The binder in this series covers a mostly helical surface of a bacterial protein containing an extradiol ring-cleavage dioxygenase LigAB LigA subunit domain. That surface mixes hydrophobic side chains with polar and charged ones, and the 64-residue minibinder meets it with its second and third helices. All structures and binding effects here are computed predictions, with no laboratory measurement behind them.

Target sequence: MSNIFHDFDRPDSNPSMKEKEYSRILTAAVISEKFRKLLLSDPEMAVRMGFGGEAFHLDHADTHRLASIRATSLADFARQMNNTGAMVGIPCTAAD

Starting binder: PSIIEILRMLKREGKRYGSENLYVVADYILRKIKREGLDGPATRREIEDLTETIIRIYKLVLKQ

Predicted structure:
């Protein structure tokens, strides 16, 4: 019963297109201080403007969700991005 | 492991799996460390922030 009810939408089977876009957003923020500052101050605008001449492909709901994040550092933004359900947990590995 | 060891590992993982994003950001942070060092508290804090961010990128891209 429980496995059948939800098994086609389980996020832990593959990274979604949204998780790949989140990766692109964070990459841009690491290498560009200007984009990083924009992302932390106005994440919706940062997503809409894109980086390197390419836009990010997030739907309105995901863009609005990111716009609600209030972070003072990029790592904090990335942590909150995970907490909004953007990614599944990775198996506990390789602490050492 | 040190920040530099972590970044070297992430750079190699990016090259091994063909993840240009992971390779580019790990290499960027390593080059930033070479230019600026880790001894200042503001510089160290920024490098730690970027390194934690790249670890999350790694989890998103490689699922490992």
């Amino acid at each position: 019963m429980s496995n059948i009810f939800h098994d086609f939408d389980r996020p832990d089977s593959n990274p979604s297109m949204k998780e790949k876009e989140y990766s692109r957003i964070l990459t841009a923020a690491v290498i560009s201080e200007k984009f990083r500052k924009l992302l932390l101050s106005d994440p919706e605008m940062a997503v809409r403007m894109g980086f390197g001449g390419e836009a990010f492909h997030l739907d309105h709901a995901d863009t609005h969700r990111l716009a609600s994040i209030r972070a003072t550092s990029l790592a904090d933004f990335a942590r909150q991005m995970n907490n909004t359900g953007a990614m599944v947990g990775i198996p506990c590995t390789a602490a050492d | 492991p040190s920040i530099i060891e972590i970044l070297r590992m992430l750079k190699r993982e990016g090259k091994r799996y063909g993840s240009e994003n992971l390779y580019v950001v790990a290499d960027y942070i390593l080059r930033k460390i070479k230019r600026e060092g880790l001894d200042g508290p503001a510089t160290r804090r920024e490098i730690e922030d970027l390194t934690e961010t790249i670890i999350r990128i790694y989890k998103l891209v490689l699922k490992q």

Each step mutates the current lead, initially the starting binder, and is judged against it. Mutated residues belong to the binder, and the partners they touch belong to the target.

Step 1: what do Tyr28Ala and Leu60Glu do? Tyr28, on helix 2, rests against target Val30 and Ile31, while Leu60, on helix 3, meets Glu19, Tyr22, Ser23 and Met87.

Prediction: The pair is severely damaging, and the binder cannot be placed reliably. Lost aromatic packing and a new negative charge near target Glu19 are both plausible causes.

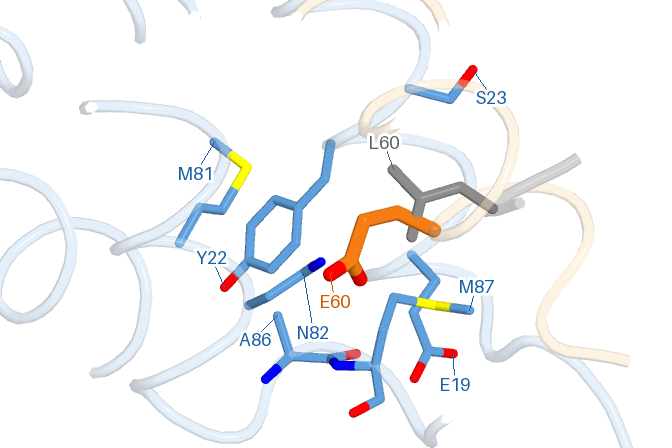
Leu60Glu is overlaid on the lead's pose, with the old side chain gray, the new one orange, and target residues including Glu19, Tyr22 and Ser23 blue. In every panel, a dashed line is a polar contact in that particular model; the text counts only contacts that most of the models share.

Step 2: how about Ile29Tyr with Ile57Val? Ile29 on helix 2 touches target Val30, and Ile57 on helix 3 covers Leu26 and Thr27.

Prediction: A much weaker binder is expected, with no dependable docked position. Tyrosine may crowd the interface, or valine may leave a gap.

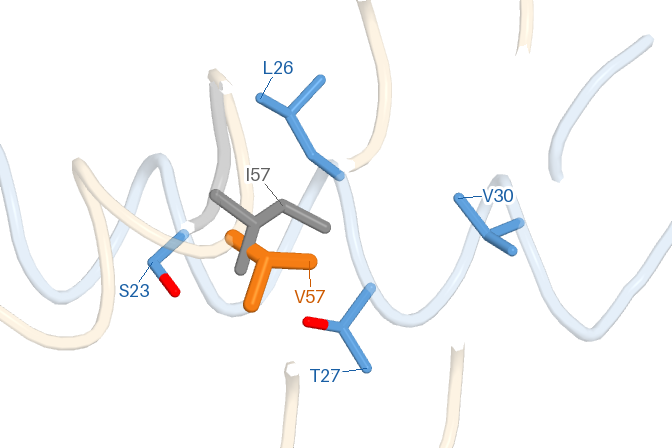
Ile57Val is superimposed on the lead's pose beside target Leu26 and Thr27.

Step 3: what follows from Glu52Leu and Lys63Asn? On helix 3, Glu52 contacts target Ala75 and forms a salt bridge with Arg79, while Lys63 only grazes Pro15 and Ile90.

Prediction: The effect is strongly negative, leaving the binding geometry uncertain. Leucine cannot keep the salt bridge, though neither mutation is tested alone.

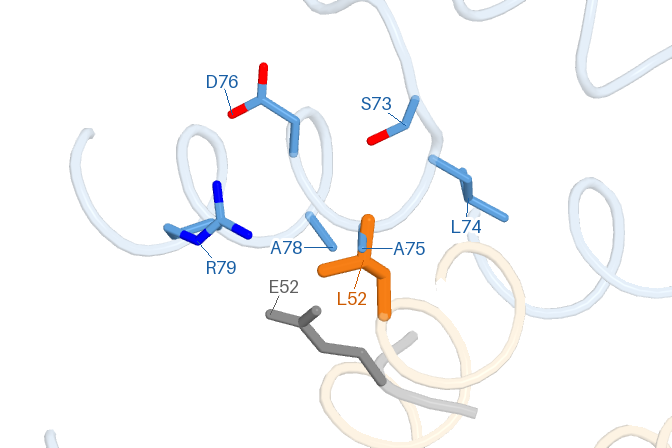
Glu52Leu is laid onto the lead's pose near target Ala75 and Arg79.

Step 4: what does Arg56Asn change? Arg56, on helix 3, lies against target Ala78 and Arg79, close to the latter's positive charge.

Prediction: It is highly advantageous, and this variant becomes the current lead. The binder shifts, Asn56 keeps the Ala78 contact and hydrogen-bonds to target Asn82, and binder Leu60 also reaches Asn82. Replacing charge repulsion with a neutral amide that can donate and accept hydrogen bonds probably explains the gain.

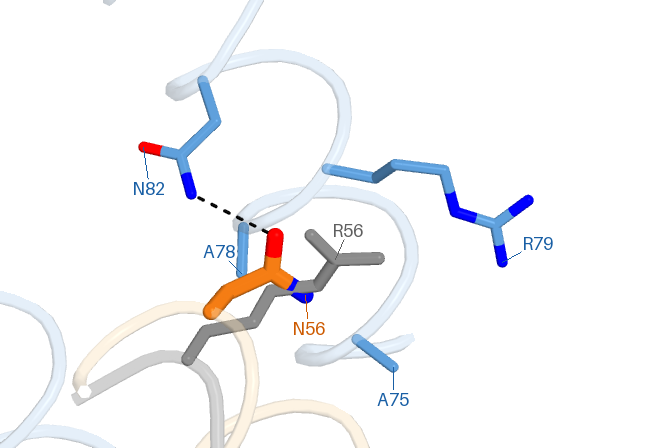
Arg56Asn appears with target Ala78, Arg79 and Asn82.

Step 5: how do Glu52Leu and Leu60His fare? Glu52 pairs with target Arg79, and Leu60 now sits among Glu19, Tyr22, Ser23 and Asn82.

Prediction: This is expected to be a far weaker binder, and no convincing complex emerges. Losing the charge pair, or putting a polar ring in leucine's place, could be responsible.

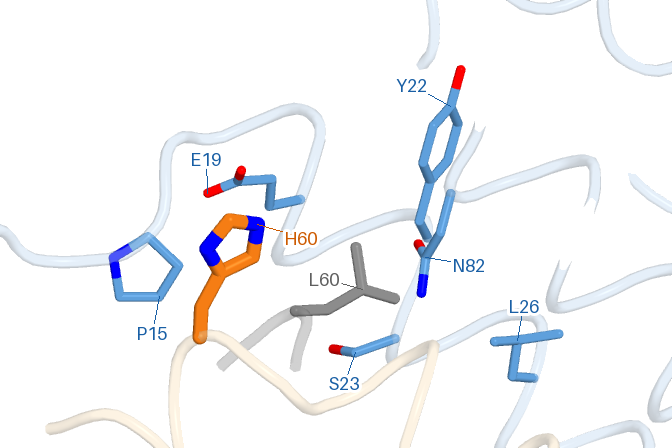
Leu60His is overlaid on the lead's pose among target Glu19, Tyr22, Ser23 and Asn82.

Step 6: what about Glu46Asp with Glu52Phe? Glu46, on helix 3, only brushes target Arg36 in this lead, while Glu52 holds its bridge to Arg79.

Prediction: Together they are very damaging, and the binder's placement is unresolved. Each variant lacking Glu52 fares badly, suggesting its charge matters, although another mutation always accompanies it.

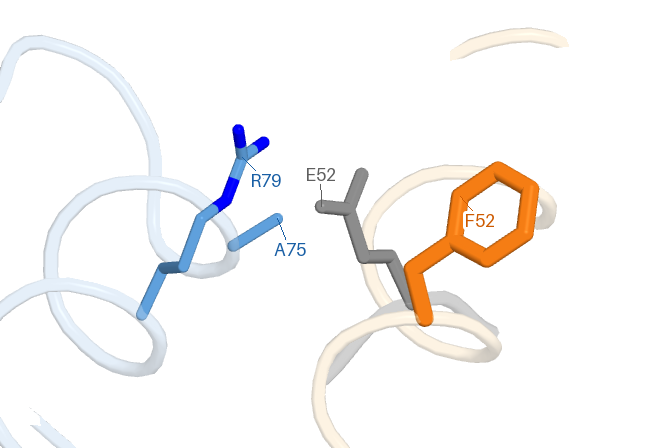
Glu52Phe is superimposed on the lead's pose by target Ala75 and Arg79.

Step 7: what happens with Asp49Ala? Asp49, on helix 3, hydrogen-bonds to target Ser73 and the backbone of Leu74 and Ala75.

Prediction: The effect is sharply negative. Alanine hardly reaches Ala75, and binder Ile29 loses contact with target Val30. Aspartate likely caps the exposed backbone where a target helix begins, which a methyl group cannot do.

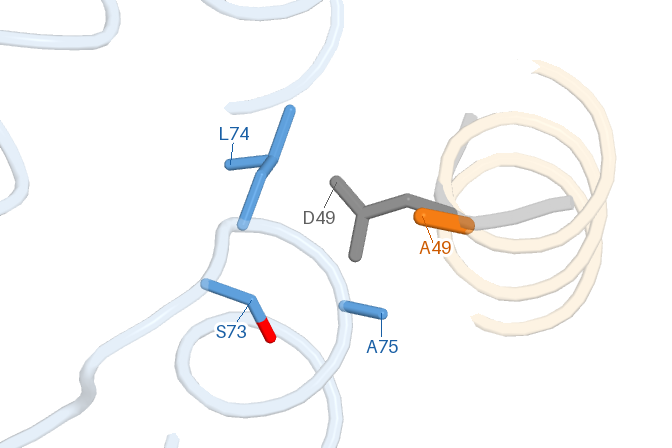
Asp49Ala is shown beside target Ser73, Leu74 and Ala75.

Step 8: what comes of Leu60Asn and Gln64Leu? Leu60 nestles by target Tyr22 and its neighbours, while the terminal Gln64 skims Arg10, Ser13, Asn14 and Pro15.

Prediction: A much weaker binder is expected, without a trustworthy bound arrangement. Lost hydrophobic packing at position 60 is a reasonable suspect.

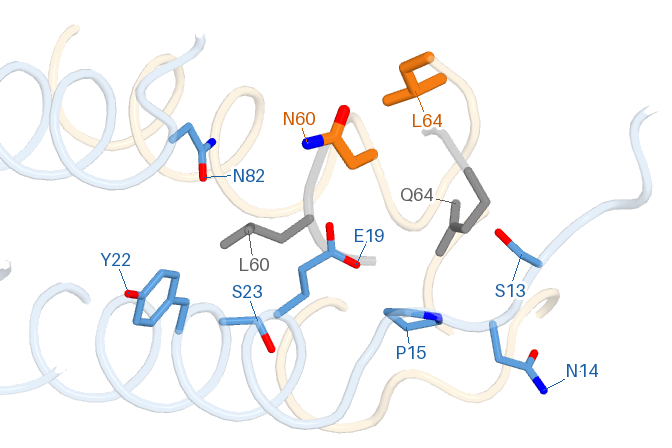
Leu60Asn and Gln64Leu are laid onto the lead's pose near target Pro15, Glu19 and Tyr22.

Step 9: how does Ile57Trp play out? Ile57 presses against target Leu26.

Prediction: It is severely damaging, and no clear binding mode remains. The large indole ring probably cannot fit the space that isoleucine fills.

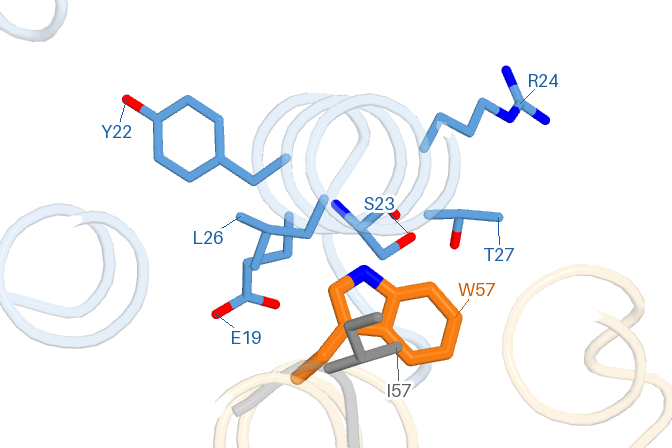
Ile57Trp is overlaid on the lead's pose with target Ser23, Leu26 and Thr27.

Step 10: what does Leu60Ser do alone? The leucine contacts target Glu19, Tyr22, Ser23 and Asn82.

Prediction: The effect is strongly negative. The binder moves, and Ser60 merely grazes target Arg10. Binder Asn21 loses its hydrogen bond to Ser23, and binder Glu46 approaches the like-charged Glu33. Leucine's nonpolar bulk seems to anchor this end, consistent with the earlier polar replacements.

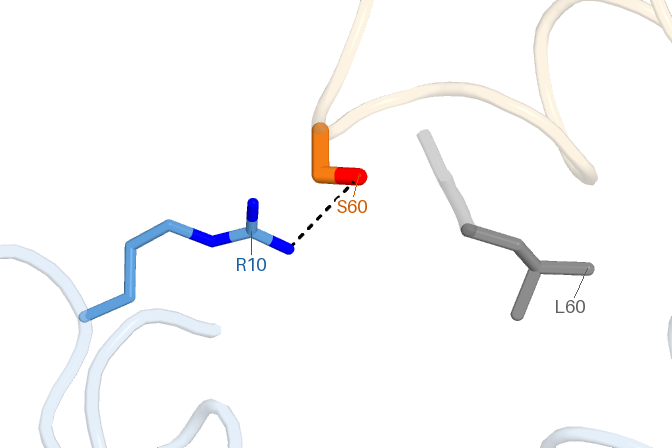
Leu60Ser is shown near target Arg10, with the earlier binder laid onto the new pose.

Step 11: what of Asn21Tyr and Val25Met on helix 2? Asn21 hydrogen-bonds to target Ser23 and touches Arg24 and Thr27, while Val25 meets Thr27 and Val30.

Prediction: The variant is expected to be a far weaker binder. Both new residues keep their packing partners, but the Ser23 bond disappears, as do the contacts of binder Asn56 and Leu60 with target Asn82. Extra bulk on helix 2 may disturb the seating of helix 3.

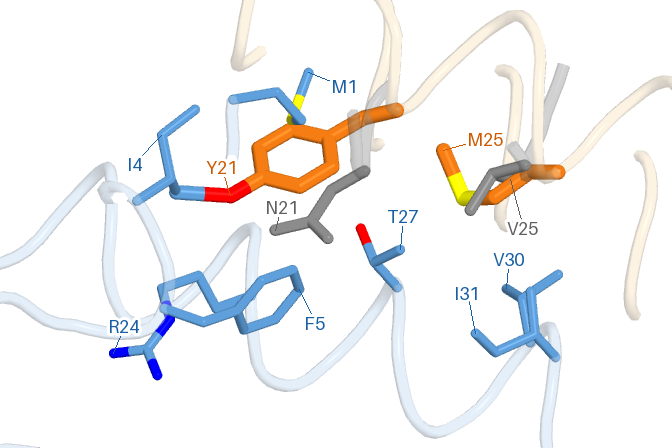
Asn21Tyr and Val25Met face target Arg24, Thr27 and Val30.

Step 12: how do Tyr28Met and Ile57Val compare with the lead? Tyr28 covers target Val30 and Ile31, and Ile57 touches Leu26.

Prediction: They are highly damaging, and the docking is unreliable. Both replacements are hydrophobic, so size and shape apparently matter too.

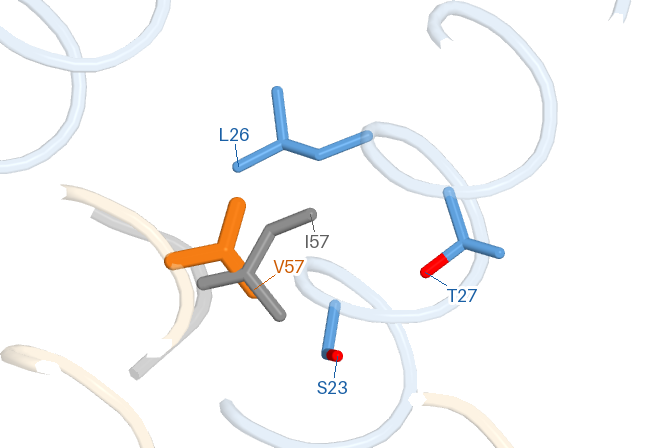
Ile57Val appears with target Ser23, Leu26 and Thr27.

Step 13: what results from Asn21His with Tyr28Gln? Asn21 engages target Ser23, Arg24 and Thr27, and Tyr28 spans Val30 and Ile31.

Prediction: The effect is negative, though less severe. His21 retains only Thr27 and Gln28 only Ile31, while binder Ile54 gains contact with Val30. Thinner coverage by helix 2 may account for the decline.

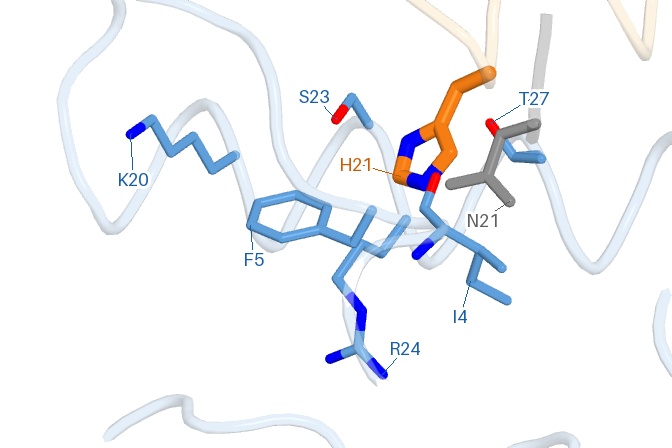
Asn21His is drawn with target Ser23, Arg24 and Thr27.

Step 14: what does Asp49Ile bring? The aspartate bonds to target Ser73 and the backbone just beyond it.

Prediction: A much weaker binder is expected, with no settled position. Isoleucine's side chain, like alanine's, cannot accept hydrogen bonds, and added bulk appears to be no substitute.

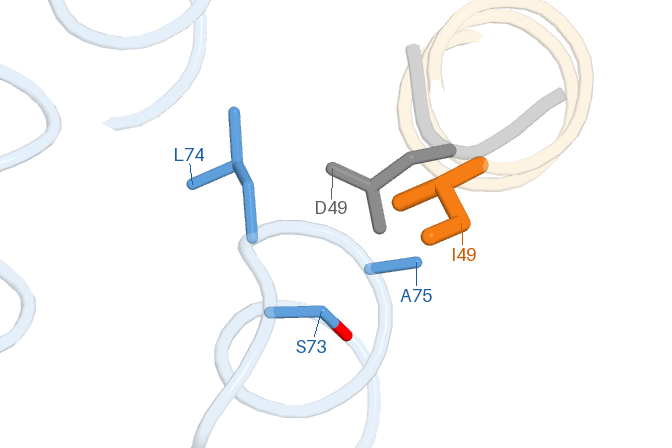
Asp49Ile is superimposed on the lead's pose at target Ser73, Leu74 and Ala75.

Step 15: how about Val24His with Leu50Ser? Val24 on helix 2 lightly brushes target Thr27 and Ile31, and Leu50 on helix 3 leans on Val30.

Prediction: The combination is very damaging and yields no credible complex. Both mutations put polar groups beside a largely hydrophobic patch, and either could be at fault.

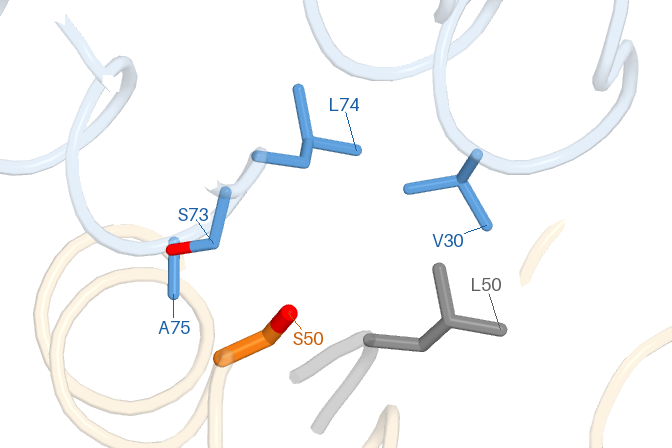
Leu50Ser is laid onto the lead's pose near target Val30 and Leu74.

Step 16: what do Asn56Gln and Lys63Arg do? Asn56 touches target Ala78 and hydrogen-bonds to Asn82, while Lys63 has no consistent partner.

Prediction: The effect is positive, and both mutations enter the current lead. Gln56 preserves those interactions and adds packing against Arg79, while Arg63 finds no stable contact. The longer neutral amide is a plausible reason, but it is not tested separately.

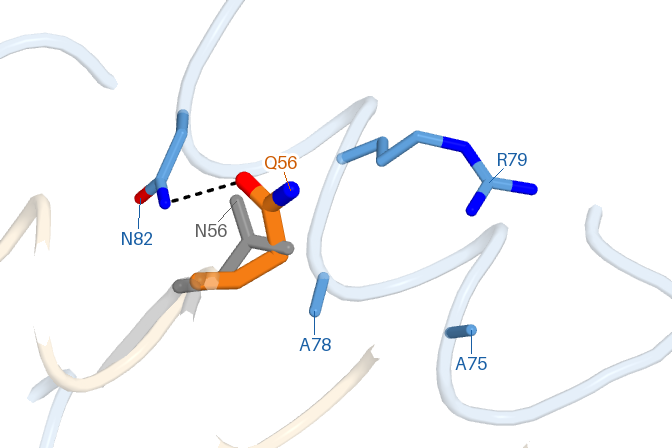
Asn56Gln is shown with target Ala78, Arg79 and Asn82.

Step 17: what difference does Val25Ile make? Val25 sits against target Thr27 and Val30.

Prediction: A weaker binder is expected. The pose shifts, leaving Ile25 in only glancing contact with Thr27, Val30 and Ile31. The larger side chain may push the surfaces apart.

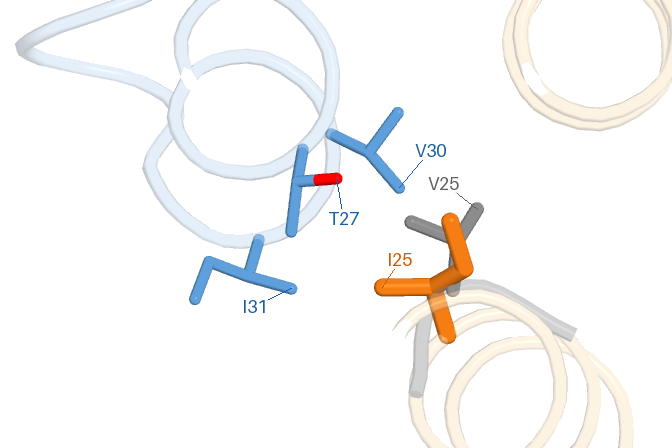
Val25Ile appears opposite target Thr27, Val30 and Ile31.

Step 18: how does Leu50His fare? Leu50 rests on target Val30.

Prediction: It is severely damaging, and the binder's location is uncertain. Together with the serine variant, this suggests that the position needs a nonpolar side chain.

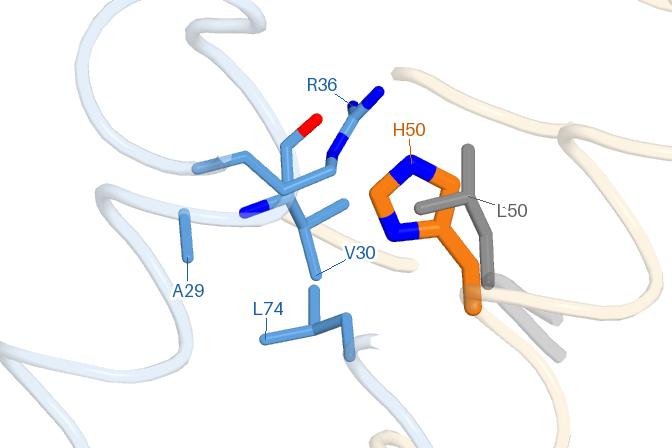
Leu50His is overlaid on the lead's pose near target Val30, Arg36 and Leu74.

Step 19: what follows from Val25Ala and Ile29Val? Both original residues contact target Val30, and Val25 also meets Thr27.

Prediction: This is expected to be a much stronger binder, and it becomes the current lead. Ala25 stays against Val30, which Val29 only skims. Binder Asn21 trades its Ser23 hydrogen bond for a backbone one to Thr27, while binder Thr53 and Ile54 gain packing against Leu26 and Val30, respectively. Smaller side chains may let the helices settle closer, though neither mutation can be credited alone.

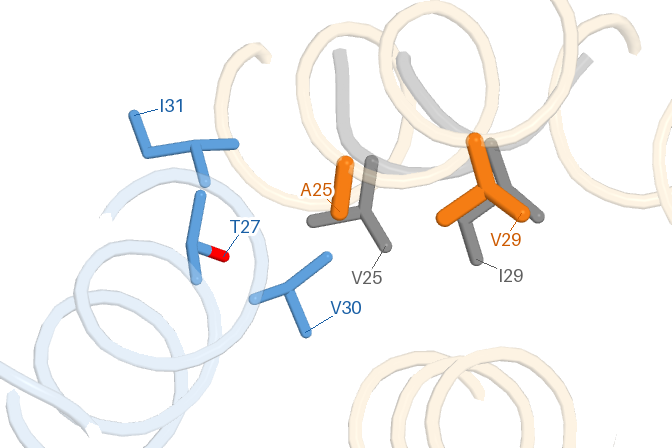
Val25Ala and Ile29Val are drawn with target Thr27, Val30 and Ile31.

The step 19 design is the best overall and is predicted to bind far better than the start. It carries Val25Ala, Ile29Val, Arg56Gln and Lys63Arg, and its interface is modelled with confidence. Here binder Arg63 does find partners, touching target Glu19 and hydrogen-bonding to the Asn82 backbone.

Final binder: PSIIEILRMLKREGKRYGSENLYVAADYVLRKIKREGLDGPATRREIEDLTETIIQIYKLVLRQ

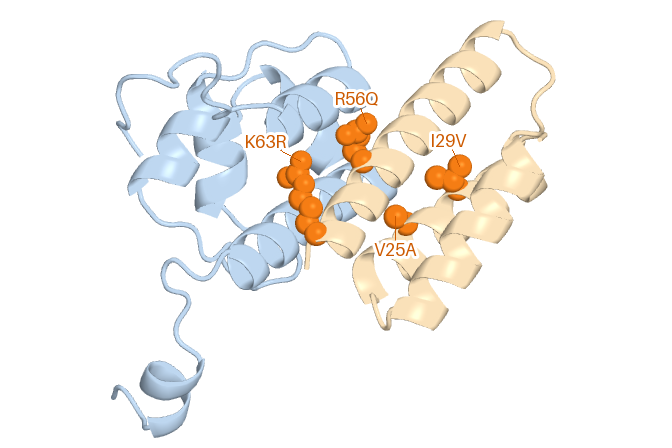
The final complex shows the target in pale blue and the binder in pale orange, with side chains that differ from the start as orange spheres.

For this target, the predictions favor a close hydrophobic fit over its Leu26, Val30 and Ile31, supplied by binder Tyr28, Leu50, Thr53, Ile54 and Ile57, with Leu60 anchored beside target Tyr22. Binder positions 25 and 29 do best as a small nonpolar pair. Around that core, the favored residues are aspartate at 49 for target Ser73 and the adjoining backbone, a neutral amide at 56 for target Asn82, and probably glutamate at 52 for target Arg79. The predictions argue against a positive charge at 56, extra bulk at 25 or 57, polar replacements at 50 or 60, and nonpolar ones at 49.